Q: The target is the NIPSNAP protein from Clostridium: MFQLRTYTLASEEAAKIYLDIHWARHLKSLSKYGIKVHGVFLAKETNLAQVVALVSYEEGASISEVNAAYMKSPDLRADMEGFNIEDIISVDEILLEEAKYFQMEDDSRK
The starting design is a nanobody, numbered, like the target, sequentially along the chain shown: QVQLQESGGGLVQAGGSLRLSCAASGNSGTPGYFGWYRQAPGKEREFVAAISYFLFTEYADSVKGRFTISRDNAKNTVYLQMNSLKPEDTAVYYCASARGRYWGQGTQVTVSS

In silico complex, binder last:
């Protein structure tokens, strides 16, 4: 199951910090929760400061339960240390169906 | 536009408990920040508690240890569990989002002695 996650941040500076520091940490920790990261991006040439991540979950997983487990974990706390969490303005989550003619390659080093 | 709707207020005896809920709706995703504020008659609105998308919490000193804020991101809902209520907790309780840009209509909490 694929999900597009869009984080709206309070400023471009906050978005760059979130991308460069904290998503690097998420990349290392999320695999423990059965979450694969396929790409993380800074939105460019827009009026909103946004970080966009494409993730997938293991077959049969409850997305809400997996995310709740991560949110309660020491991994989340370590991943977000030093970030002003009030700079997260909103989070949009869109469940995606993969096109049958295209299979996303897995980058296990990330 | 975010629309916020509080519920769960009412009349309770001192020492009792209430659980407030606030549901967010609209086409703006899950709010990164929810806050609870309250306003007693003749007083300014004051901060009570806040919770981030990542579940980090903050409380006013007057409610620490008695109130617990929580949220369900899948339901876009924030909760305030109020225990050991005192008459001075009597107020209209407001849910807020986006650092006070959006407010609910409020729900009355009355604590009788």
Every structure and binding outcome discussed here is computed, not measured, so experiments could disagree. The first candidate pairs P to F at position 31 with F to Y at position 56. Binder P31, in CDR1, only grazes target I89 and S90; binder F56, in CDR2, lies against target R77, M80 and I85. Is this variant predicted to strengthen or weaken binding?

A: Neither; predicted binding stays about the same, and the starting design remains the incumbent. F31 still only grazes I89 and S90. Y56 keeps R77 and I85 but loses M80. Tyrosine is still a large aromatic, which may be why so little changes.

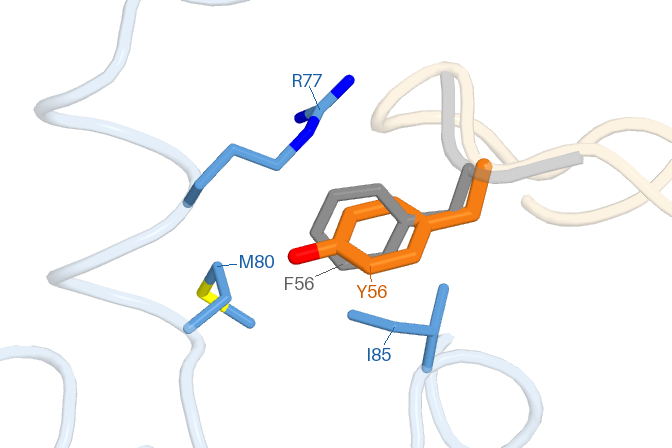
F to Y at position 56, with the old side chain in gray, the new one in orange and target residues R77, M80 and I85 in blue. Here and below, any dashes link polar atoms that lie close in one sampled model; some don't hold up in repeat predictions, and the text doesn't count them.

Q: Next, G to D at position 29 comes with Y to R at position 53. The backbone of G29, in CDR1, hydrogen-bonds to target D92. Y53, in CDR2, hydrogen-bonds to target R5 and E93 and rests on M71 and V91. Does this pair leave the target bound more firmly than the incumbent does?

A: No, far less firmly, by prediction, so the incumbent stays. The model offers no dependable placement for either new residue. A plausible reason is like charge: D29 would sit near the target's D92, and R53 near its R5. Nothing here separates the two substitutions.

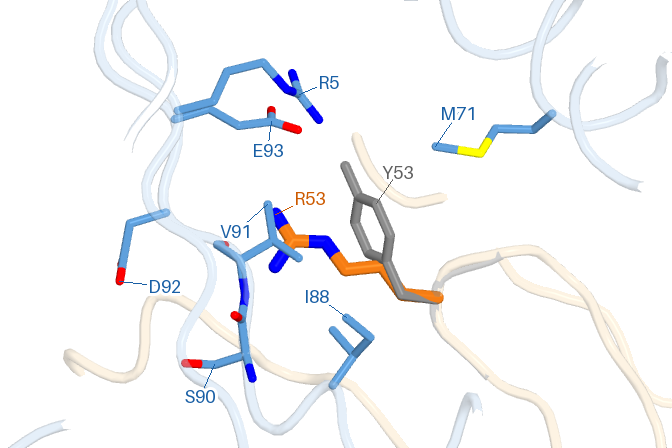
Y to R at position 53, laid onto the earlier design's pose, near target residues R5, M71, V91 and E93.

Q: Another CDR1 pair: S to D at position 28 and T to S at position 30. S28 lightly touches target S90 and D92, while T30 pairs backbone to backbone with target V91. Is this a gain-of-affinity candidate?

A: No, predicted affinity is essentially unchanged, and the incumbent stays. D28 touches the same two residues as before, and S30 keeps the pairing with V91, which is made by the backbone and so need not depend on the side chain. Elsewhere, G29's hydrogen bond to D92 and L55's contact with M71 disappear, without a visible penalty.

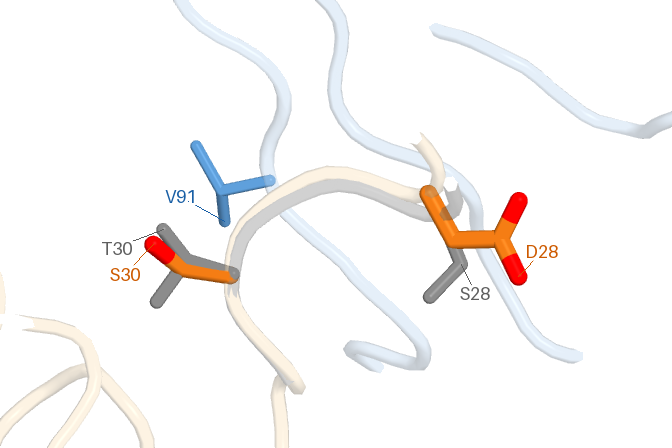
T to S at position 30 and S to D at position 28, shown beside target residue V91.

Q: Now G to R at position 32, in CDR1, with S to L at position 52, in CDR2. G32 pairs through its backbone with the backbone of target I89; S52 sits against target I85. Does that make a better or a worse binder?

A: A much worse one, according to the predictions; the incumbent stays. Neither new residue has a trustworthy modelled position. Arginine is long and charged where glycine has no side chain at all, so crowding beside the target strand is a fair suspicion, but L52 could share the blame.

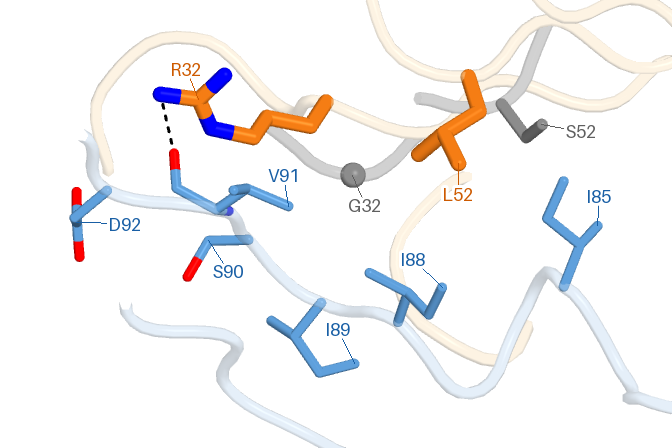
G to R at position 32 and S to L at position 52, near target residues I85, I88 and I89.

Q: Before the next pair goes on the order sheet: P to Y at position 31, and L to P at position 55. P31 grazes target I89 and S90, and L55, in CDR2, rests on target M71. Does the pair hurt binding?

A: Yes, predicted binding suffers, and the incumbent stays. The new residues cannot be placed with confidence. Proline restricts the backbone, so P55 may disturb the CDR2 loop, but Y31 changed at the same time and neither is isolated.

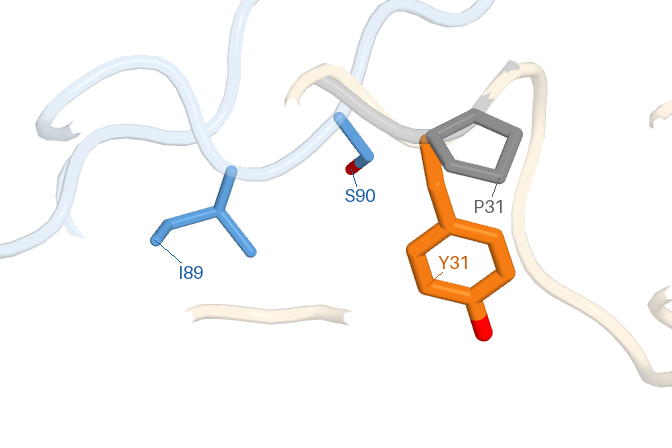
P to Y at position 31, near target residues I89 and S90.

Q: A single substitution this time: T to A at position 30, in CDR1, where T30 pairs backbone to backbone with target V91. Is it predicted to strengthen or weaken binding?

A: Neither; it is predicted to bind about as well, and the incumbent is not replaced. A30 retains the backbone pairing with V91. The threonine side chain apparently contributes little here, in keeping with the contact being a backbone one.

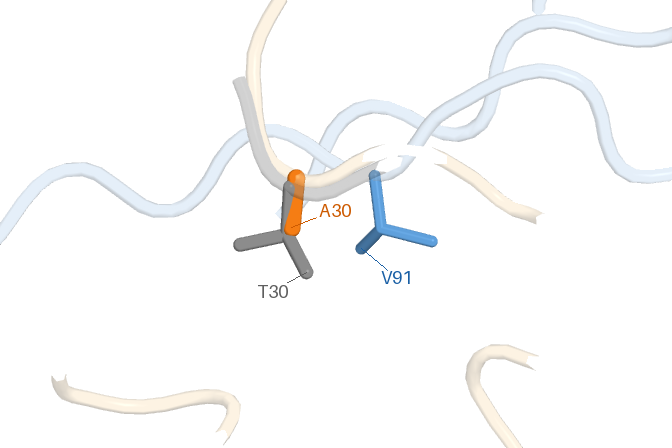
T to A at position 30, beside target residue V91.

Q: And G to T at position 32, alone? G32 is the CDR1 residue whose backbone pairs with that of target I89. Does threonine hold the target more firmly?

A: Less firmly, the model suggests, and the incumbent stays. There is no reliable pose for T32. Since this substitution stands alone, the loss belongs to it: probably any added side chain is awkward where the binder's backbone runs so close to the target's.

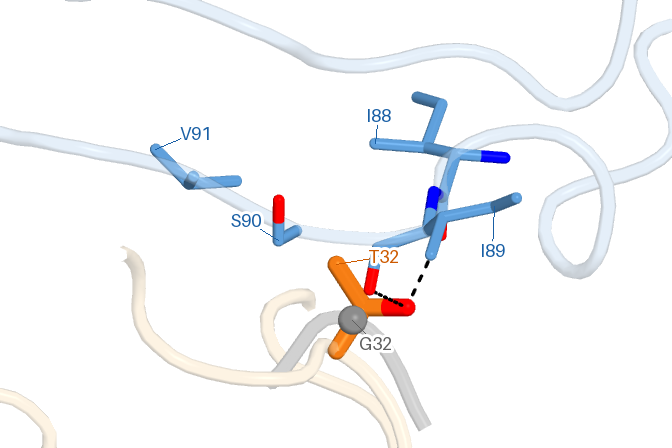
G to T at position 32, near target residues I88, I89, S90 and V91.

Q: E to K at position 58 reverses a charge at the edge of CDR2. E58 sits near target E86, negative beside negative. Is this a gain-of-affinity substitution?

A: No, computed affinity is about unchanged, so the incumbent stays. The like-charge clash goes, and K58 lies against target I85 instead. The contacts do not explain why relieving the clash brings no benefit.

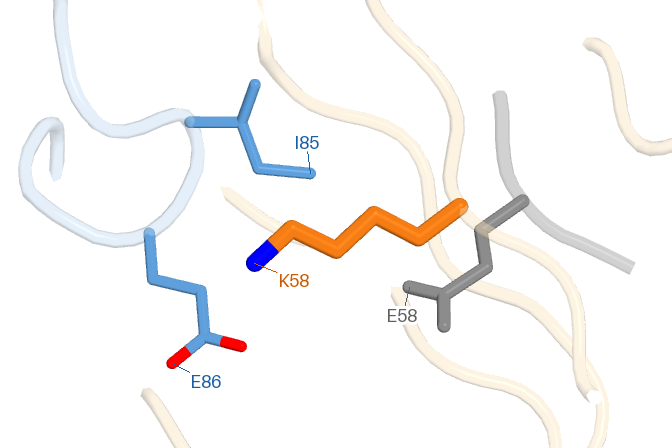
E to K at position 58, near target residues I85 and E86.

Q: Take S to Y at position 52, in CDR2. S52 is a small residue resting on target I85. Would tyrosine give a better or a worse binder?

A: A better one, by prediction, and it becomes the new incumbent. Y52 covers I85 and also reaches E86, while Y53 gains contact with target I88. Y33 lets go of E86 and R99 loses its salt bridge with D87, yet the balance is favorable. The larger aromatic surface against I85 is the likely reason.

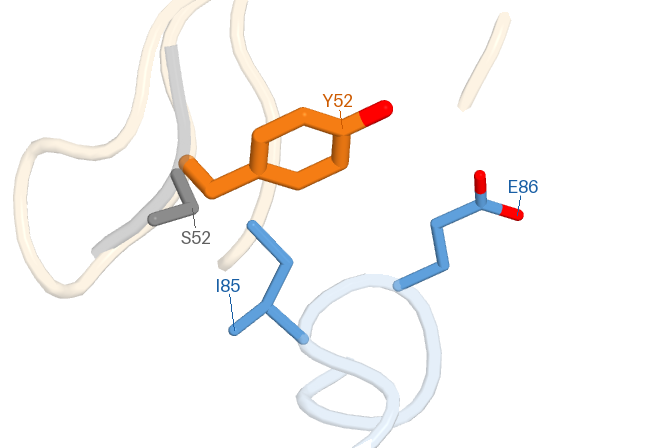
S to Y at position 52, against target residues I85 and E86.

Q: With Y52 in place, consider Y to E at position 53. Y53 now hydrogen-bonds to target R5 and E93 and packs against M71, I88 and V91. Does glutamate hurt binding?

A: Yes, severely, in the predictions; the incumbent stays. No confident placement emerges for E53. Glutamate lacks the aromatic ring that lies over M71, I88 and V91, which probably outweighs any attraction its charge has for R5.

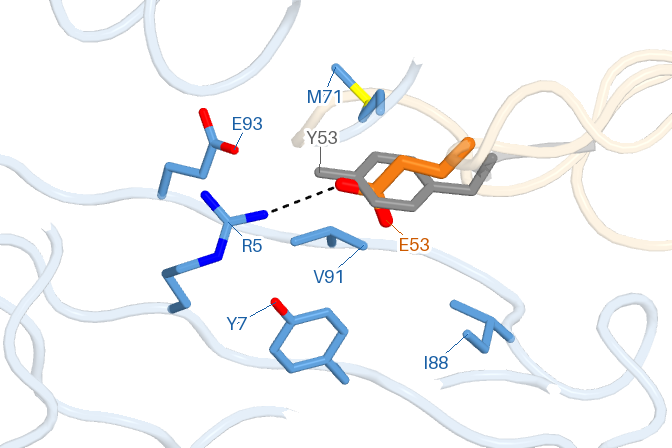
Y to E at position 53, near target residues R5, M71, I88, V91 and E93.

Q: The next candidate joins P to A at position 31 with Y to F at position 52. P31 skims target I89 and S90; Y52 covers I85 and E86. Is it predicted to strengthen or weaken binding?

A: To weaken it greatly, so the incumbent stays. Both new residues lack a dependable pose. Phenylalanine differs from tyrosine only by a hydroxyl, and no hydrogen bond from Y52 was seen, so the known contacts do not account for so large a drop. Nor can it be assigned to either substitution.

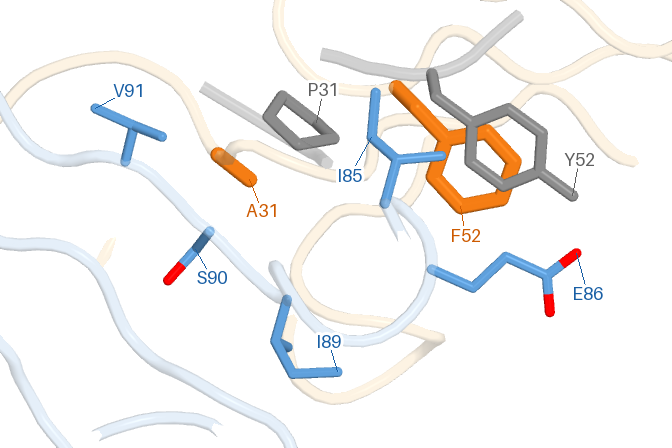
Y to F at position 52 and P to A at position 31, near target residues I85, E86, I89 and S90.

Q: What of Y to F at position 53 with F to H at position 54, neighbors in CDR2? Y53 has its hydrogen bonds to target R5 and E93 plus its packing; F54 is buried among target M71, L76, M80 and I88. Is the target held more firmly?

A: No, much less firmly, as modelled, and the incumbent stays. Neither residue is placed with confidence. F53 cannot make the side-chain hydrogen bonds, and H54 is more polar than its greasy surroundings suit; either could matter, and the pair does not say which.

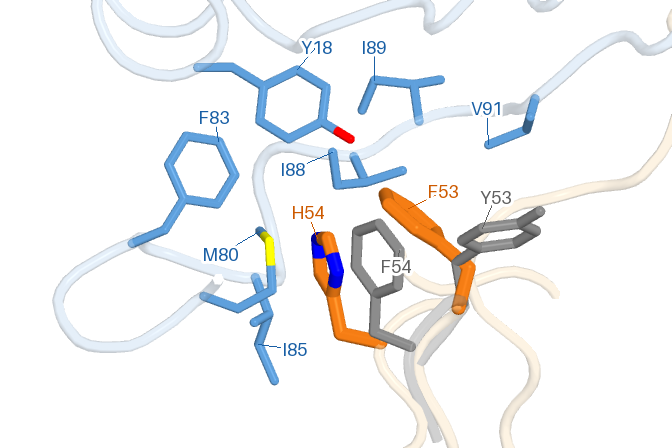
F to H at position 54 and Y to F at position 53, laid onto the earlier design's pose, near target residues M80, I88 and V91.

Q: G to P at position 29 comes with F to M at position 54. G29's backbone hydrogen-bonds to target D92, and F54 fills the pocket of M71, L76, M80 and I88. Does this pair improve affinity?

A: No, predicted affinity falls, and the incumbent stays. M54 touches the same four target residues, and P29 packs against D92 in place of the hydrogen bond. Y53 loses I88. Methionine is not aromatic, which may cost something, but P29 is an equally open explanation.

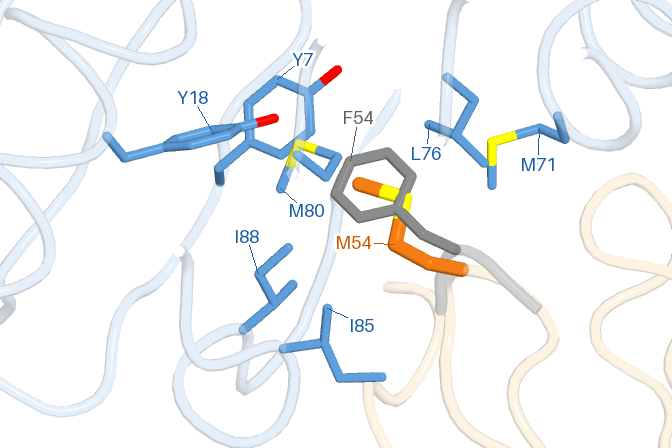
F to M at position 54, among target residues M71, L76, M80 and I88.

Q: Now Y to T at position 52 and F to W at position 54. Y52 lies on target I85 and E86, and F54 sits among M71, L76, M80 and I88. Better binder or worse?

A: Far worse, the predictions say; the incumbent stays. Neither side chain gets a reliable position. T52 surrenders the aromatic surface over I85, and W54 may be too big for its pocket. The two effects cannot be told apart.

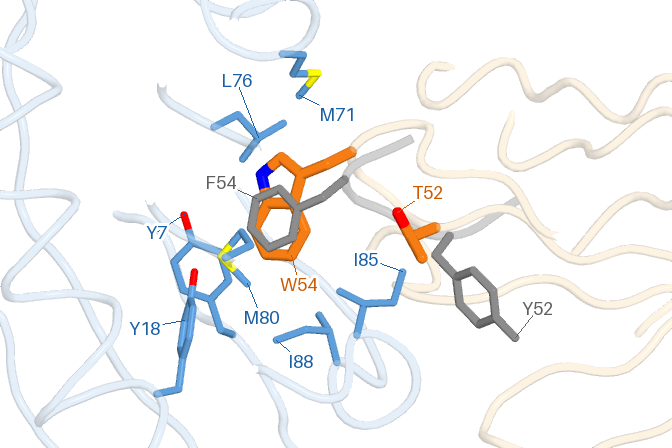
F to W at position 54 and Y to T at position 52, near target residues M71, L76, M80, I85 and I88.

Q: E to K at position 58 returns, now alongside Y52. E58 still faces target E86 with like charge. Does lysine hurt binding this time?

A: No, it is predicted to be essentially neutral again, and the incumbent stays. K58 now forms a salt bridge with E86, and Y52 gains a hydrogen bond to the same residue. Why these apparent improvements add nothing is not clear from the contacts.

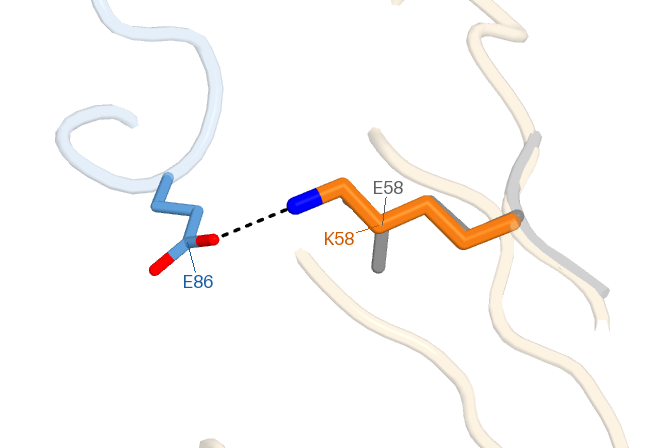
E to K at position 58, facing target residue E86.

Q: Y to W at position 53 keeps an aromatic ring. Y53 hydrogen-bonds to target R5 and E93 and packs on M71, I88 and V91. Is tryptophan predicted to strengthen or weaken binding?

A: To weaken it badly; the incumbent stays. W53 still packs on M71, I88 and V91, and on E93 too, but both hydrogen bonds are gone. With the packing intact, the missing polar contacts are the likeliest cause.

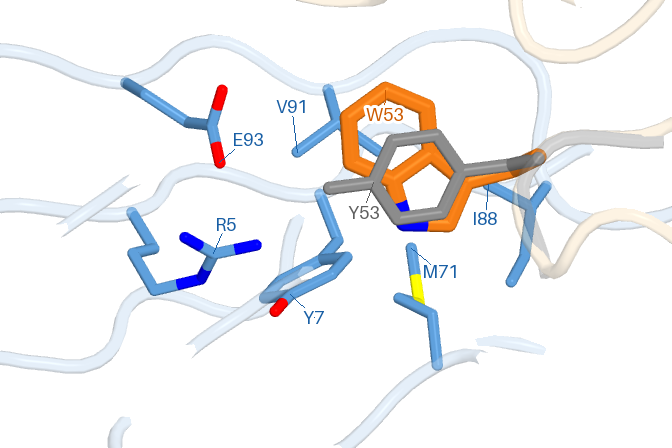
Y to W at position 53, near target residues R5, M71, I88, V91 and E93.

Q: Finally, T to A at position 30 joins F to E at position 56. T30 makes its backbone pairing with target V91, and F56 touches target R77 and I85. Does the pair hold the target more firmly?

A: Yes, more firmly, by prediction, and it becomes the incumbent. A30 keeps the pairing, E56 stays on I85, and S28's backbone gains a hydrogen bond to target S90. G29's bond to D92 and Y53's to E93 are lost. T to A was neutral alone in the earlier background, which hints that E56 matters more, perhaps through its charge near R77, though no salt bridge appears.

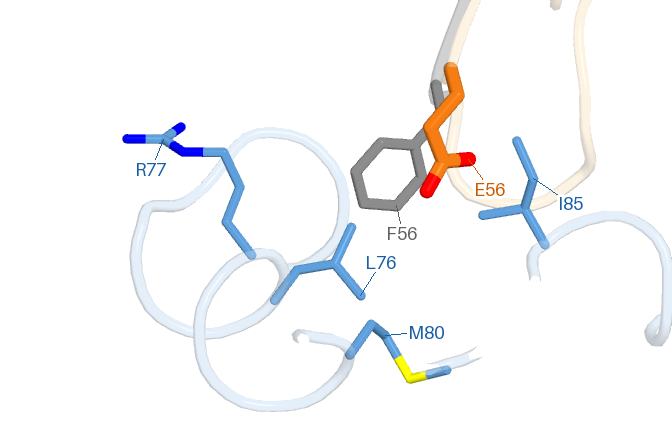
F to E at position 56, near target residues R77, M80 and I85.

Q: Which design stands best overall, then?

A: This last incumbent, which carries T30A, S52Y and F56E. It is predicted to bind far better than the starting design, though its modelled interface is only moderately confident. Its sequence: QVQLQESGGGLVQAGGSLRLSCAASGNSGAPGYFGWYRQAPGKEREFVAAIYYFLETEYADSVKGRFTISRDNAKNTVYLQMNSLKPEDTAVYYCASARGRYWGQGTQVTVSS

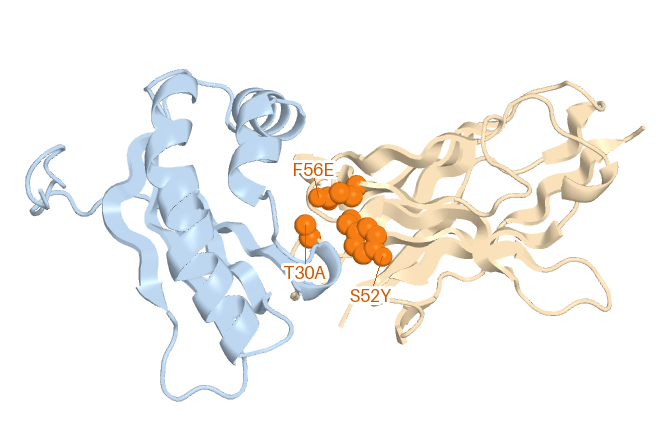
The whole final complex, with the target in pale blue, the binder in pale orange and the side chains that differ from the start as orange spheres.

Q: What does this target want from a binder?

A: The predictions favor a CDR2 that presents aromatic residues to a greasy patch, beside a CDR1 that pairs by backbone with the target's strand.

Y53 is the most demanding position. It combines packing on M71, I88 and V91 with a hydrogen bond to R5; tryptophan and glutamate each fail alone in the predictions, and arginine and phenylalanine fail in pairs. F54 fills the pocket of M71, L76, M80 and I88. Histidine, methionine and tryptophan all accompany losses there, but always with a second substitution, so keeping phenylalanine is the cautious choice. At position 52, tyrosine over I85 beats serine; phenylalanine and threonine appear only in poor pairs.

In CDR1, G32 is best left without a side chain, beside I89. Position 30 can be small, since its backbone does the work with V91. G29's hydrogen bond seems dispensable, yet aspartate and proline there occur only in weakened pairs.

Position 58 tolerates either charge. Position 56 accepts tyrosine, and glutamate belongs to a favorable pair. R99, in CDR3, was never varied, but its salt bridge with E86 is a reason to keep it.

What to avoid, then, is bulk at G32, loss of either the ring or the hydroxyl at Y53, and, more tentatively, proline at position 55.